Student: A phenylalanine sits in a loop at the site on this target, a bacterial toxin of the PemK/MazF family. Here are the sequences.

Target: MDIKPGDVVLCEFYFSDFQKSKRRPVVVLKDNLPFDDFVGIPVSSKIEKLNSDESLLESSDIREGTLPKTSKVMVRKTFVISKAVVQKKYGELTESRFQQLHGDFCRYFGCC

Starting minibinder: SRERVERIARRLEERILREALPKMSPPEARRMRRALRLVVEHVVDKNPDASMAELEDRVVEEFRRVVDQAPYARELLND

The two are predicted to dock like this:
Amino acid sequence: MDIKPGDVVLCEFYFSDFQKSKRRPVVVLKDNLPFDDFVGIPVSSKIEKLNSDESLLESSDIREGTLPKTSKVMVRKTFVISKAVVQKKYGELTESRFQQLHGDFCRYFGCC
Amino acid sequence: SRERVERIARRLEERILREALPKMSPPEARRMRRALRLVVEHVVDKNPDASMAELEDRVVEEFRRVVDQAPYARELLND
């Protein structure tokens, strides 16, 4: 499956020697990594309280698809993920929402 | 193709999971086979001109990386 920055993809993660797995939506921040990896920002539907690095992700923020629930993105939890665990593409962020997310990331991590 | 994926998955299940699978519960074995299947599908899709031997080696390496990433993912995805 081809993915690009701004895509919202469902990933399946395997834990505890396969005793458990979890599916979590992820926003693609960067693709072109070695070993067919990408950098992703995880999404959570637990939106009752937003930390300073978190922002809402709503239906209007997605184009070319849909996200099942209003959610949040958590830029502090950005990490490297194998493309092999991507199950499906929900859609992609609008350009304005992705630019906002990129800004939130840089504000949190102090880019320049 | 689907048949190439099936052949590689079956071969690699025998090659790398044979000793582990009997020691697992049915849900754990199902998850391990699914993870291997996902990796095989990804590798085959991305390498249409690779030989079967190359595909098997790439799958083994990528599967190990998926397994090795699990502790990091667990820590980050706890909310």
């Amino acid at each position: 499956m081809d993915i690009k920055p701004g895509d919202v993809v469902l990933c399946e993660f395997y834990f505890s020697d396969f005793q458990k797995s979890k599916r979590r939506p992820v926003v693609v921040l960067k693709d072109n990594l070695p070993f067919d990896d990408f950098v992703g920002i995880p999404v959570s539907s637990k939106i009752e309280k937003l930390n300073s690095d978190e922002s809402l992700l709503e239906s209007s923020d997605i184009r070319e698809g849909t996200l099942p629930k209003t959610s949040k993105v958590m830029v502090r939890k950005t990490f490297v993920i194998s493309k092999a665990v991507v199950q499906k593409k929900y859609g992609e962020l609008t350009e304005s929402r992705f630019q906002q997310l990129h800004g939130d990331f840089c504000r949190y991590f102090g880019c320049c | 193709s689907r048949e190439r994926v099936e052949r590689i998955a079956r071969r690699l299940e025998e090659r790398i999971l044979r000793e582990a699978l009997p020691k697992m519960s049915p849900p754990e074995a199902r998850r391990m086979r699914r993870a291997l299947r996902l990796v095989v599908e990804h590798v085959v899709d991305k390498n249409p001109d690779a030989s079967m031997a190359e595909l098997e080696d790439r799958v083994v390496e990528e599967f190990r990386r998926v397994v090795d990433q699990a502790p990091y993912a667990r820590e980050l995805l706890n909310d």

Tutor: That is the target's F18. Every structure here, and every gain or loss in binding, is a computed estimate rather than a measurement. The starting binder has no reliable predicted placement, and it is our first incumbent, the best design so far.

Student: If the binder acquires E28->Q and H42->F, both in its second helix, which way does binding move?

Tutor: Upward, the prediction says, and both changes stay. A definite pose appears. Q28 hydrogen-bonds to the backbone of target D17 and touches F18 and Q19, while F42 rests against target D36, K83 and A84. Removing a negative charge near D17 may help, as may the greasier ring.

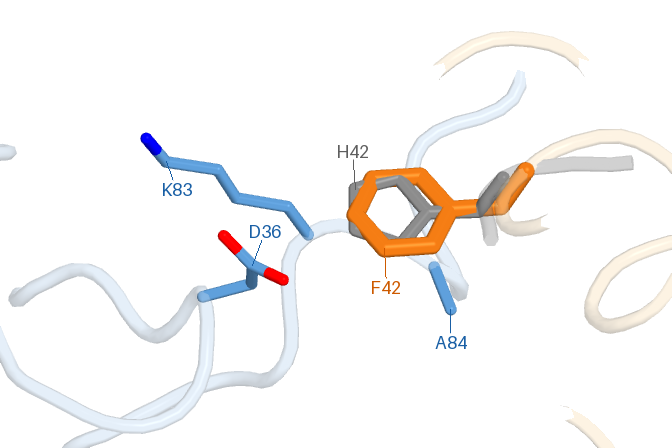
H42->F beside target D36, K83 and A84, with the old side chain gray, the new orange and target residues blue. Throughout, dashed lines are the polar contacts of just the one model drawn; the discussion ignores those that don't recur across predictions.

Student: How does binding shift with R34->N, E62->F and L77->Q?

Tutor: It is predicted to weaken sharply, so the incumbent stands. No dependable pose remains. R34 had a salt bridge to target E12, and in the third helix E62 hydrogen-bonded to target S82 while L77 lay against F13, R24, P42 and F79. Polar glutamine seems ill suited to that largely oily patch.

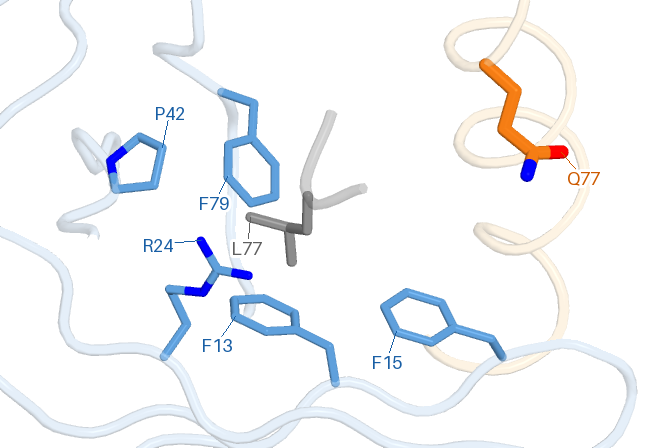
L77->Q, overlaid on the earlier pose, with target F13, F15, R24, P42 and F79.

Student: What do you expect from L38->M, F63->L and R74->D?

Tutor: Stronger predicted binding, and this candidate becomes the incumbent. L38 only grazed the target, whereas the longer M38 reaches Y14, A84 and V85. D74 trades arginine's contact with target F15 for hydrogen bonds to S16. These gains may outweigh position 63 losing touch with target F18.

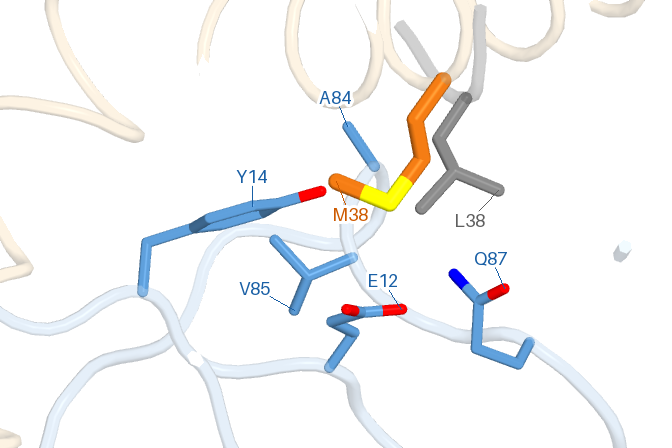
L38->M with target E12, Y14, A84, V85 and Q87.

Student: Categorise M32->L with D74->E: affinity-enhancing, reducing or neutral?

Tutor: Strongly enhancing in the model, and both carry forward. L32 meets target F18 as methionine did. E74 keeps the hydrogen bonds to target S16, and adds packing on F15 and a salt bridge to K20. Its extra carbon of reach is a plausible cause, though it is not tested alone.

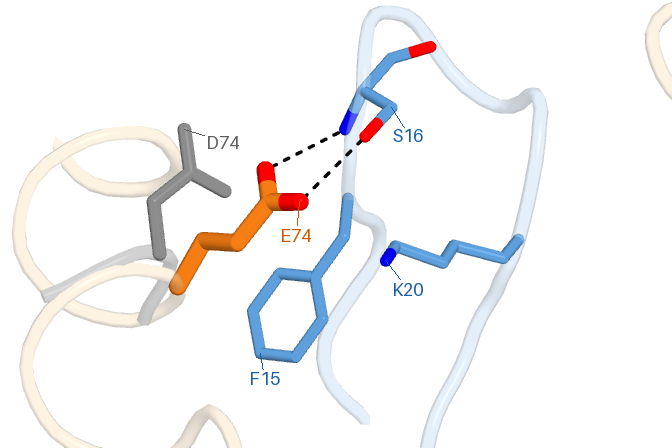
D74->E with target F15, S16 and K20.

Student: Suppose the incumbent takes A73->W and E74->D. Up or down?

Tutor: Far down, by prediction, so neither stays. W73 extends alanine's contact with target F13 to F15, F79 and I81, but D74 loses the links to S16 and K20. Aspartate reached S16 earlier, so the bulky neighbour may share the blame.

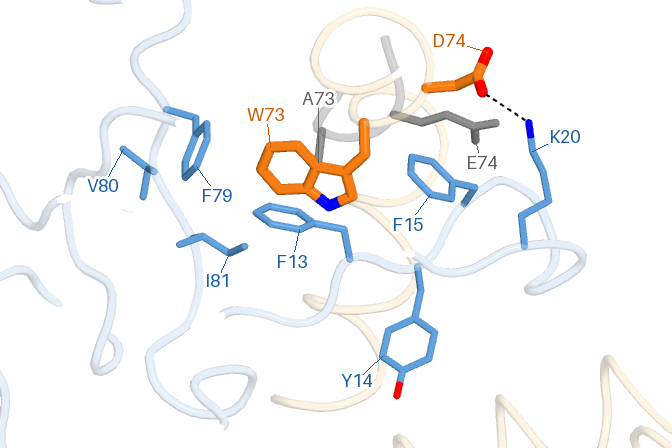
A73->W and E74->D around target F13, Y14, F15, K20, F79 and I81.

Student: How would binding respond to E62->L and A70->Q?

Tutor: It is computed to strengthen, giving a new incumbent. L62 gives up a hydrogen bond to target S82 but still touches A84, and removes a negative charge near D37. Q70 packs against target Y14 and hydrogen-bonds to its backbone, where alanine hardly reached. Either could help.

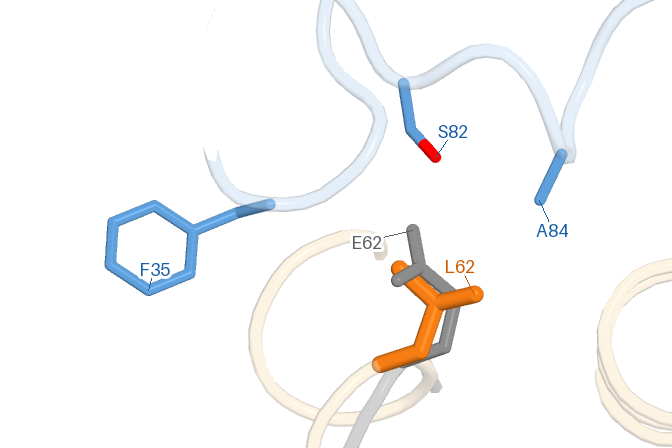
E62->L with target F35, S82 and A84.

Student: What should R34->A, R65->K and L77->Y do?

Tutor: Greatly weaken predicted binding, and the candidate is dropped. A34 forfeits the salt bridge to target E12. K65 keeps one to target D37 but leaves F35. Y77 lies against target F15, K20 and K22 instead of F13, P42 and F79, perhaps being too large for leucine's place.

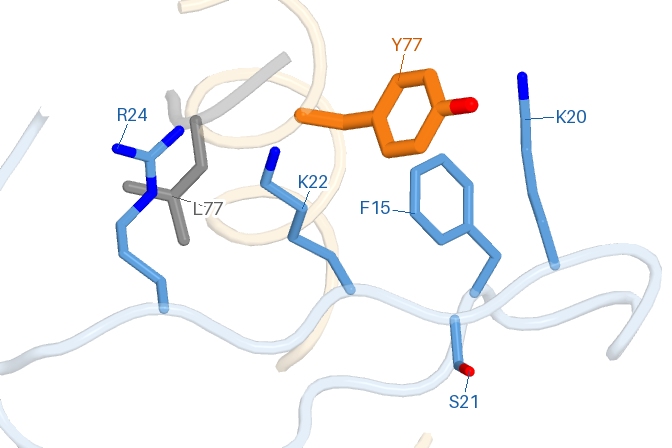
L77->Y, with the old binder overlaid on the new pose, near target F15, K20, S21, K22 and R24.

Student: Which category fits P22->A, V43->I and L76->I?

Tutor: Affinity-enhancing, as modelled, and all three stay. Binder positions 22 and 43 make no lasting target contact before or after. I76 still lies against target K77 and F79, though a backbone hydrogen bond to K77 goes. Elsewhere, binder R34 gains a hydrogen bond to Q87 and L77 reaches F15. The changed residues' own contacts don't explain the gain.

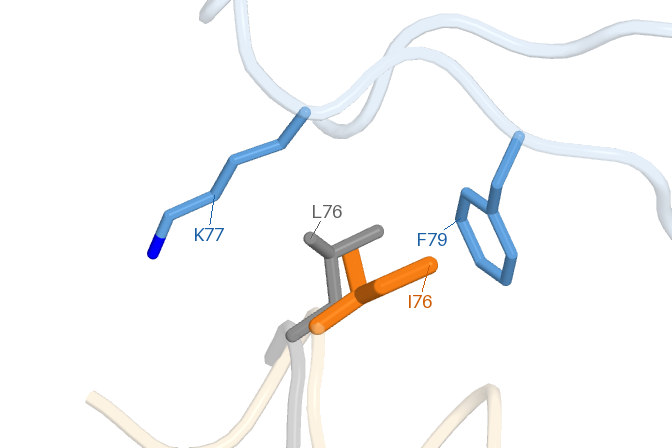
L76->I with target K77 and F79.

Student: With P27->Q, K46->R and R65->K, where does binding head?

Tutor: Steeply downward in the prediction, so the incumbent holds. Position 27 still only brushes target F18, R46 preserves the salt bridge to D36, and K65 swaps packing on F35 for polar links to F35 and D37. Binder M38 loses Y14 and Q69 loses D37, but so large a drop has no clear explanation.

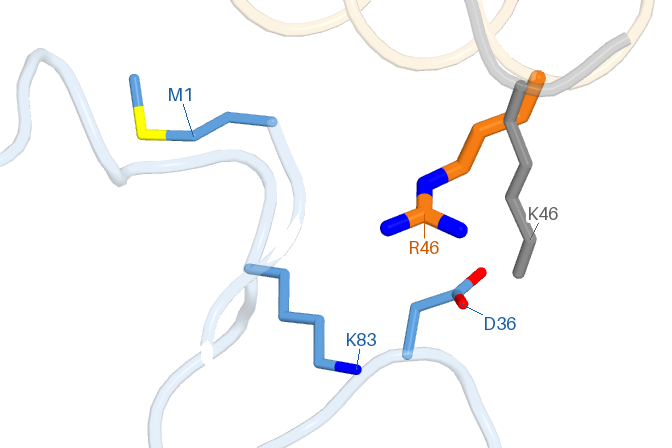
K46->R with target M1, D36 and K83.

Student: And the shift with F42->M, R65->K and L77->P?

Tutor: A large predicted weakening, and the changes are discarded. The model cannot place this candidate reliably. F42's ring against target D36, K83 and A84 is gone, as is R65 against F35. Proline may both distort the helix end and vacate leucine's hydrophobic patch.

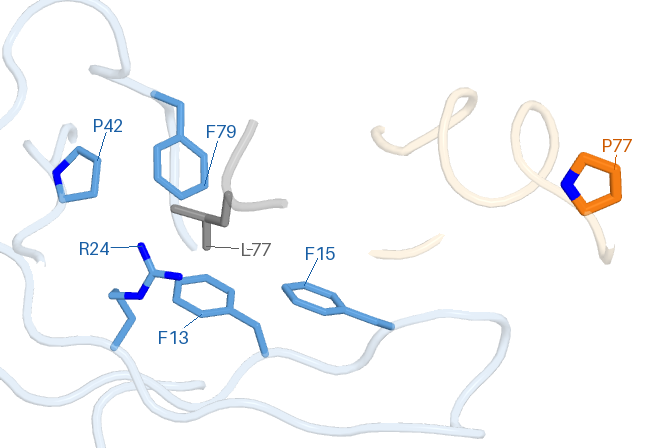
L77->P, overlaid on the earlier pose, with target F13, F15, R24, P42 and F79.

Student: What effect do you expect of Q28->R, R34->L and K46->Y?

Tutor: Much weaker computed binding, so none is kept. Again there is no trustworthy pose. Q28 had bonded to the backbone of target D17, while R34 and K46 paired with target E12 and D36. Removing both salt bridges at once is a plausible cause.

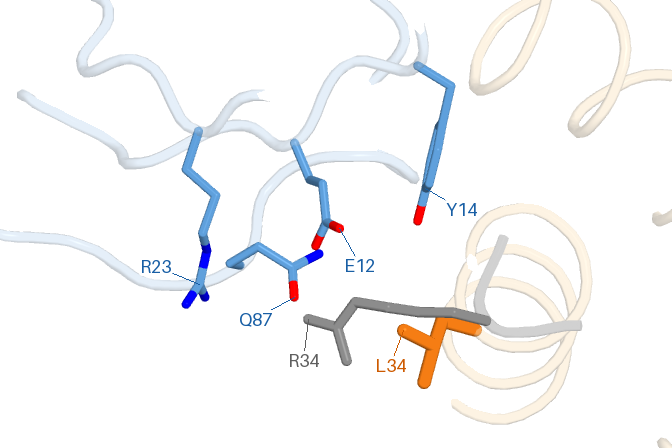
R34->L, overlaid on the earlier pose, with target E12, Y14, R23 and Q87.

Student: Classify F42->H with E74->S.

Tutor: Strongly affinity-reducing by prediction, and rejected. H42 gains a hydrogen bond to target D36 but loses A84. S74 has no stable contact, probably being too short to reach target F15 and S16 as glutamate does.

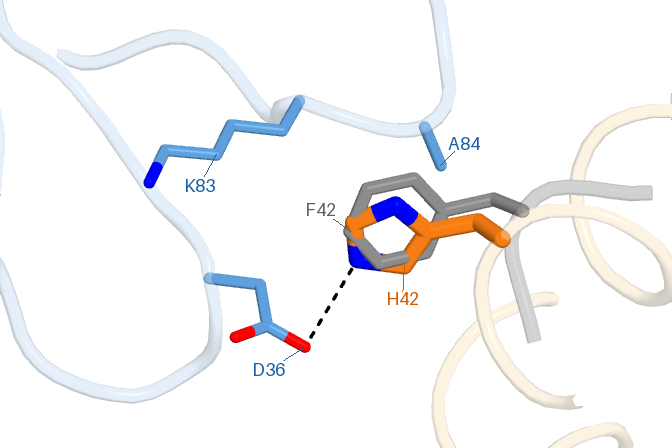
F42->H with target D36, K83 and A84.

Student: If the incumbent acquires R31->M and L32->F, which direction?

Tutor: Well down, the model says, and it stays unchanged. M31 still lies along target Y14, F18, Q19 and K20, but cannot donate arginine's hydrogen bonds to the backbone of F18 and Q19. F32 touches F18 as leucine did. Packing alone seems insufficient at binder position 31.

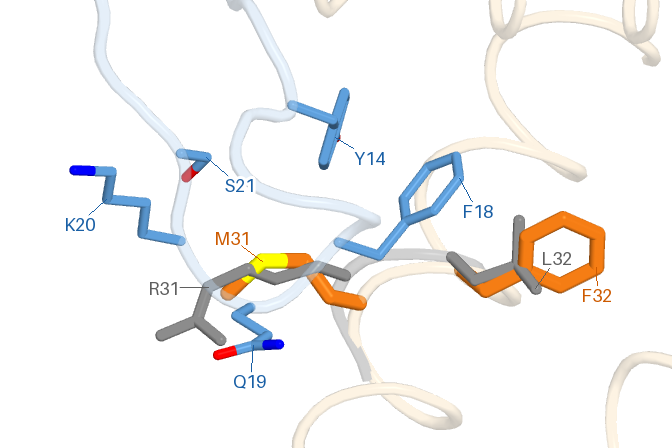
R31->M and L32->F with target Y14, F18, Q19, K20 and S21.

Student: How does binding change with Q70->Y and L77->F?

Tutor: It is expected to fall greatly, so both are set aside. Y70 leaves target Y14 for F13, F79, I81 and the backbone of S82. F77 keeps target F13 and F79 but loses F15 and P42, and binder E74 lets go of S16. The larger rings may displace the third helix.

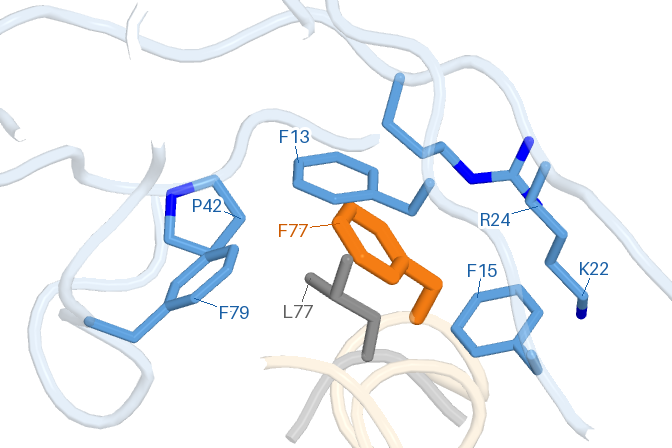
L77->F with target F13, F15, K22, R24, P42 and F79.

Student: What would R31->K and E74->Y do?

Tutor: Weaken predicted binding heavily, leaving the incumbent in place. K31 keeps the charge and packing but loses the bonds to the backbone of target F18 and Q19. Y74 touches target F15 without bonding to S16. Both sets of lost hydrogen bonds may count.

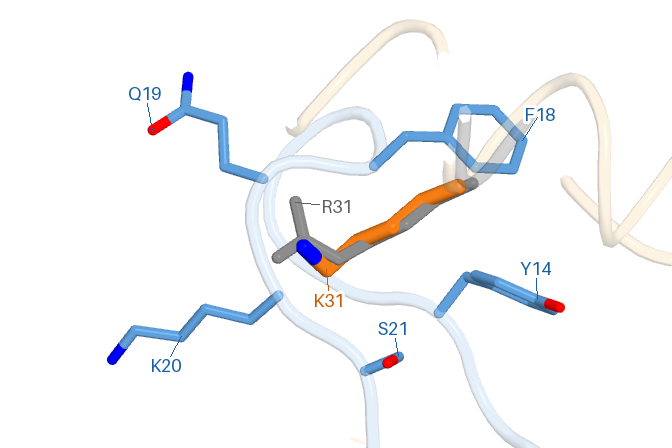
R31->K with target Y14, F18, Q19, K20 and S21.

Student: Enhancing, reducing or neutral for Q70->W with E74->D?

Tutor: Strongly reducing, as computed, and neither is adopted. W70, like the tyrosine, abandons target Y14 for F13, F79 and I81. D74 retains only target F15. Once more, added aromatic packing apparently fails to repay lost hydrogen bonds.

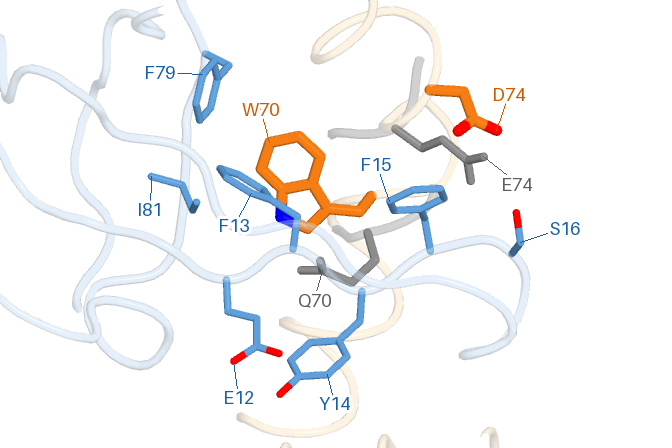
Q70->W and E74->D around target F13, Y14, F15, S16, F79 and I81.

Student: Given M24->W and R31->H, which way does binding go?

Tutor: Sharply down in the model, so the incumbent remains. W24, in a binder loop, packs against target F18, which methionine only skimmed. H31 keeps the backbone bond to F18 but loses Q19, and binder Q70 loses its bond to Y14. Histidine may be too short to span this stretch.

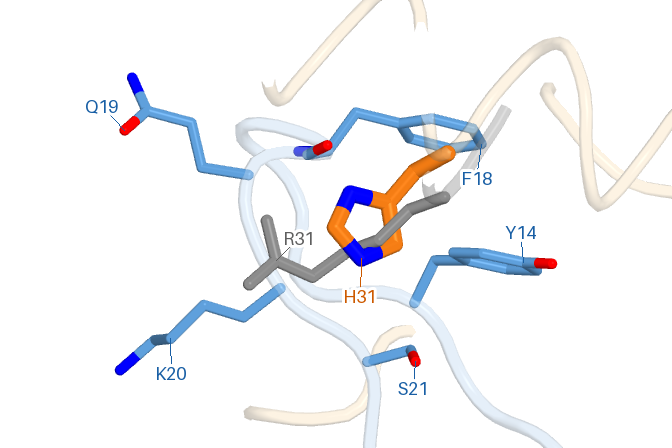
R31->H with target Y14, F18, Q19, K20 and S21.

Student: Which design is best overall, and what does this target want?

Tutor: The candidate that added P22->A, V43->I and L76->I. It has a confident modelled interface and far better predicted binding than the start.

Its sequence: SRERVERIARRLEERILREALAKMSPPQARRLRRALRMVVEFIVDKNPDASMAELEDRVVELLRRVVDQQPYAEEILND

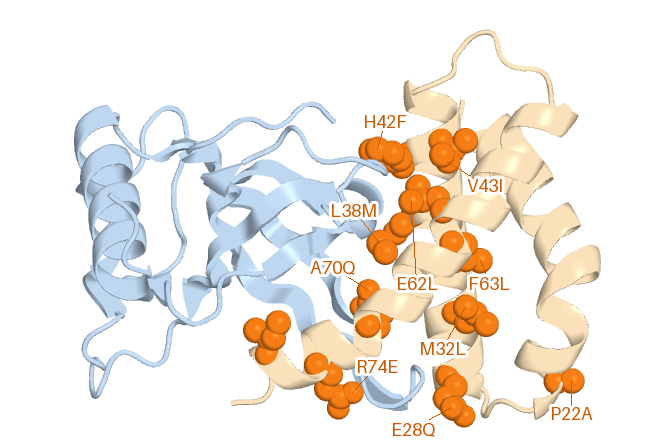
The final complex, target pale blue and binder pale orange, with side chains that differ from the start as orange spheres.

Tutor: Changes always came in groups, so each preference is an inference. Around target F18, the predictions favor hydrophobic packing from binder L32, A35 and V67, with Q28 and R31 hydrogen-bonding to the backbone from D17 to Q19. They favor the positive R34 and K46 opposite target E12 and D36, the nonpolar M38 against Y14 and V85, and the aromatic F42 against K83 and A84.

On the binder's third helix, they favor Q70 for the backbone of target Y14, E74 for S16, and a leucine at 77 against F13, F15, P42 and F79, with an uncharged residue at 62. They disfavor large rings at 70, 73 and 77, a polar residue or proline at 77, shortening E74, and trading the hydrogen bonds of R31 or the salt bridge of R34 for packing alone.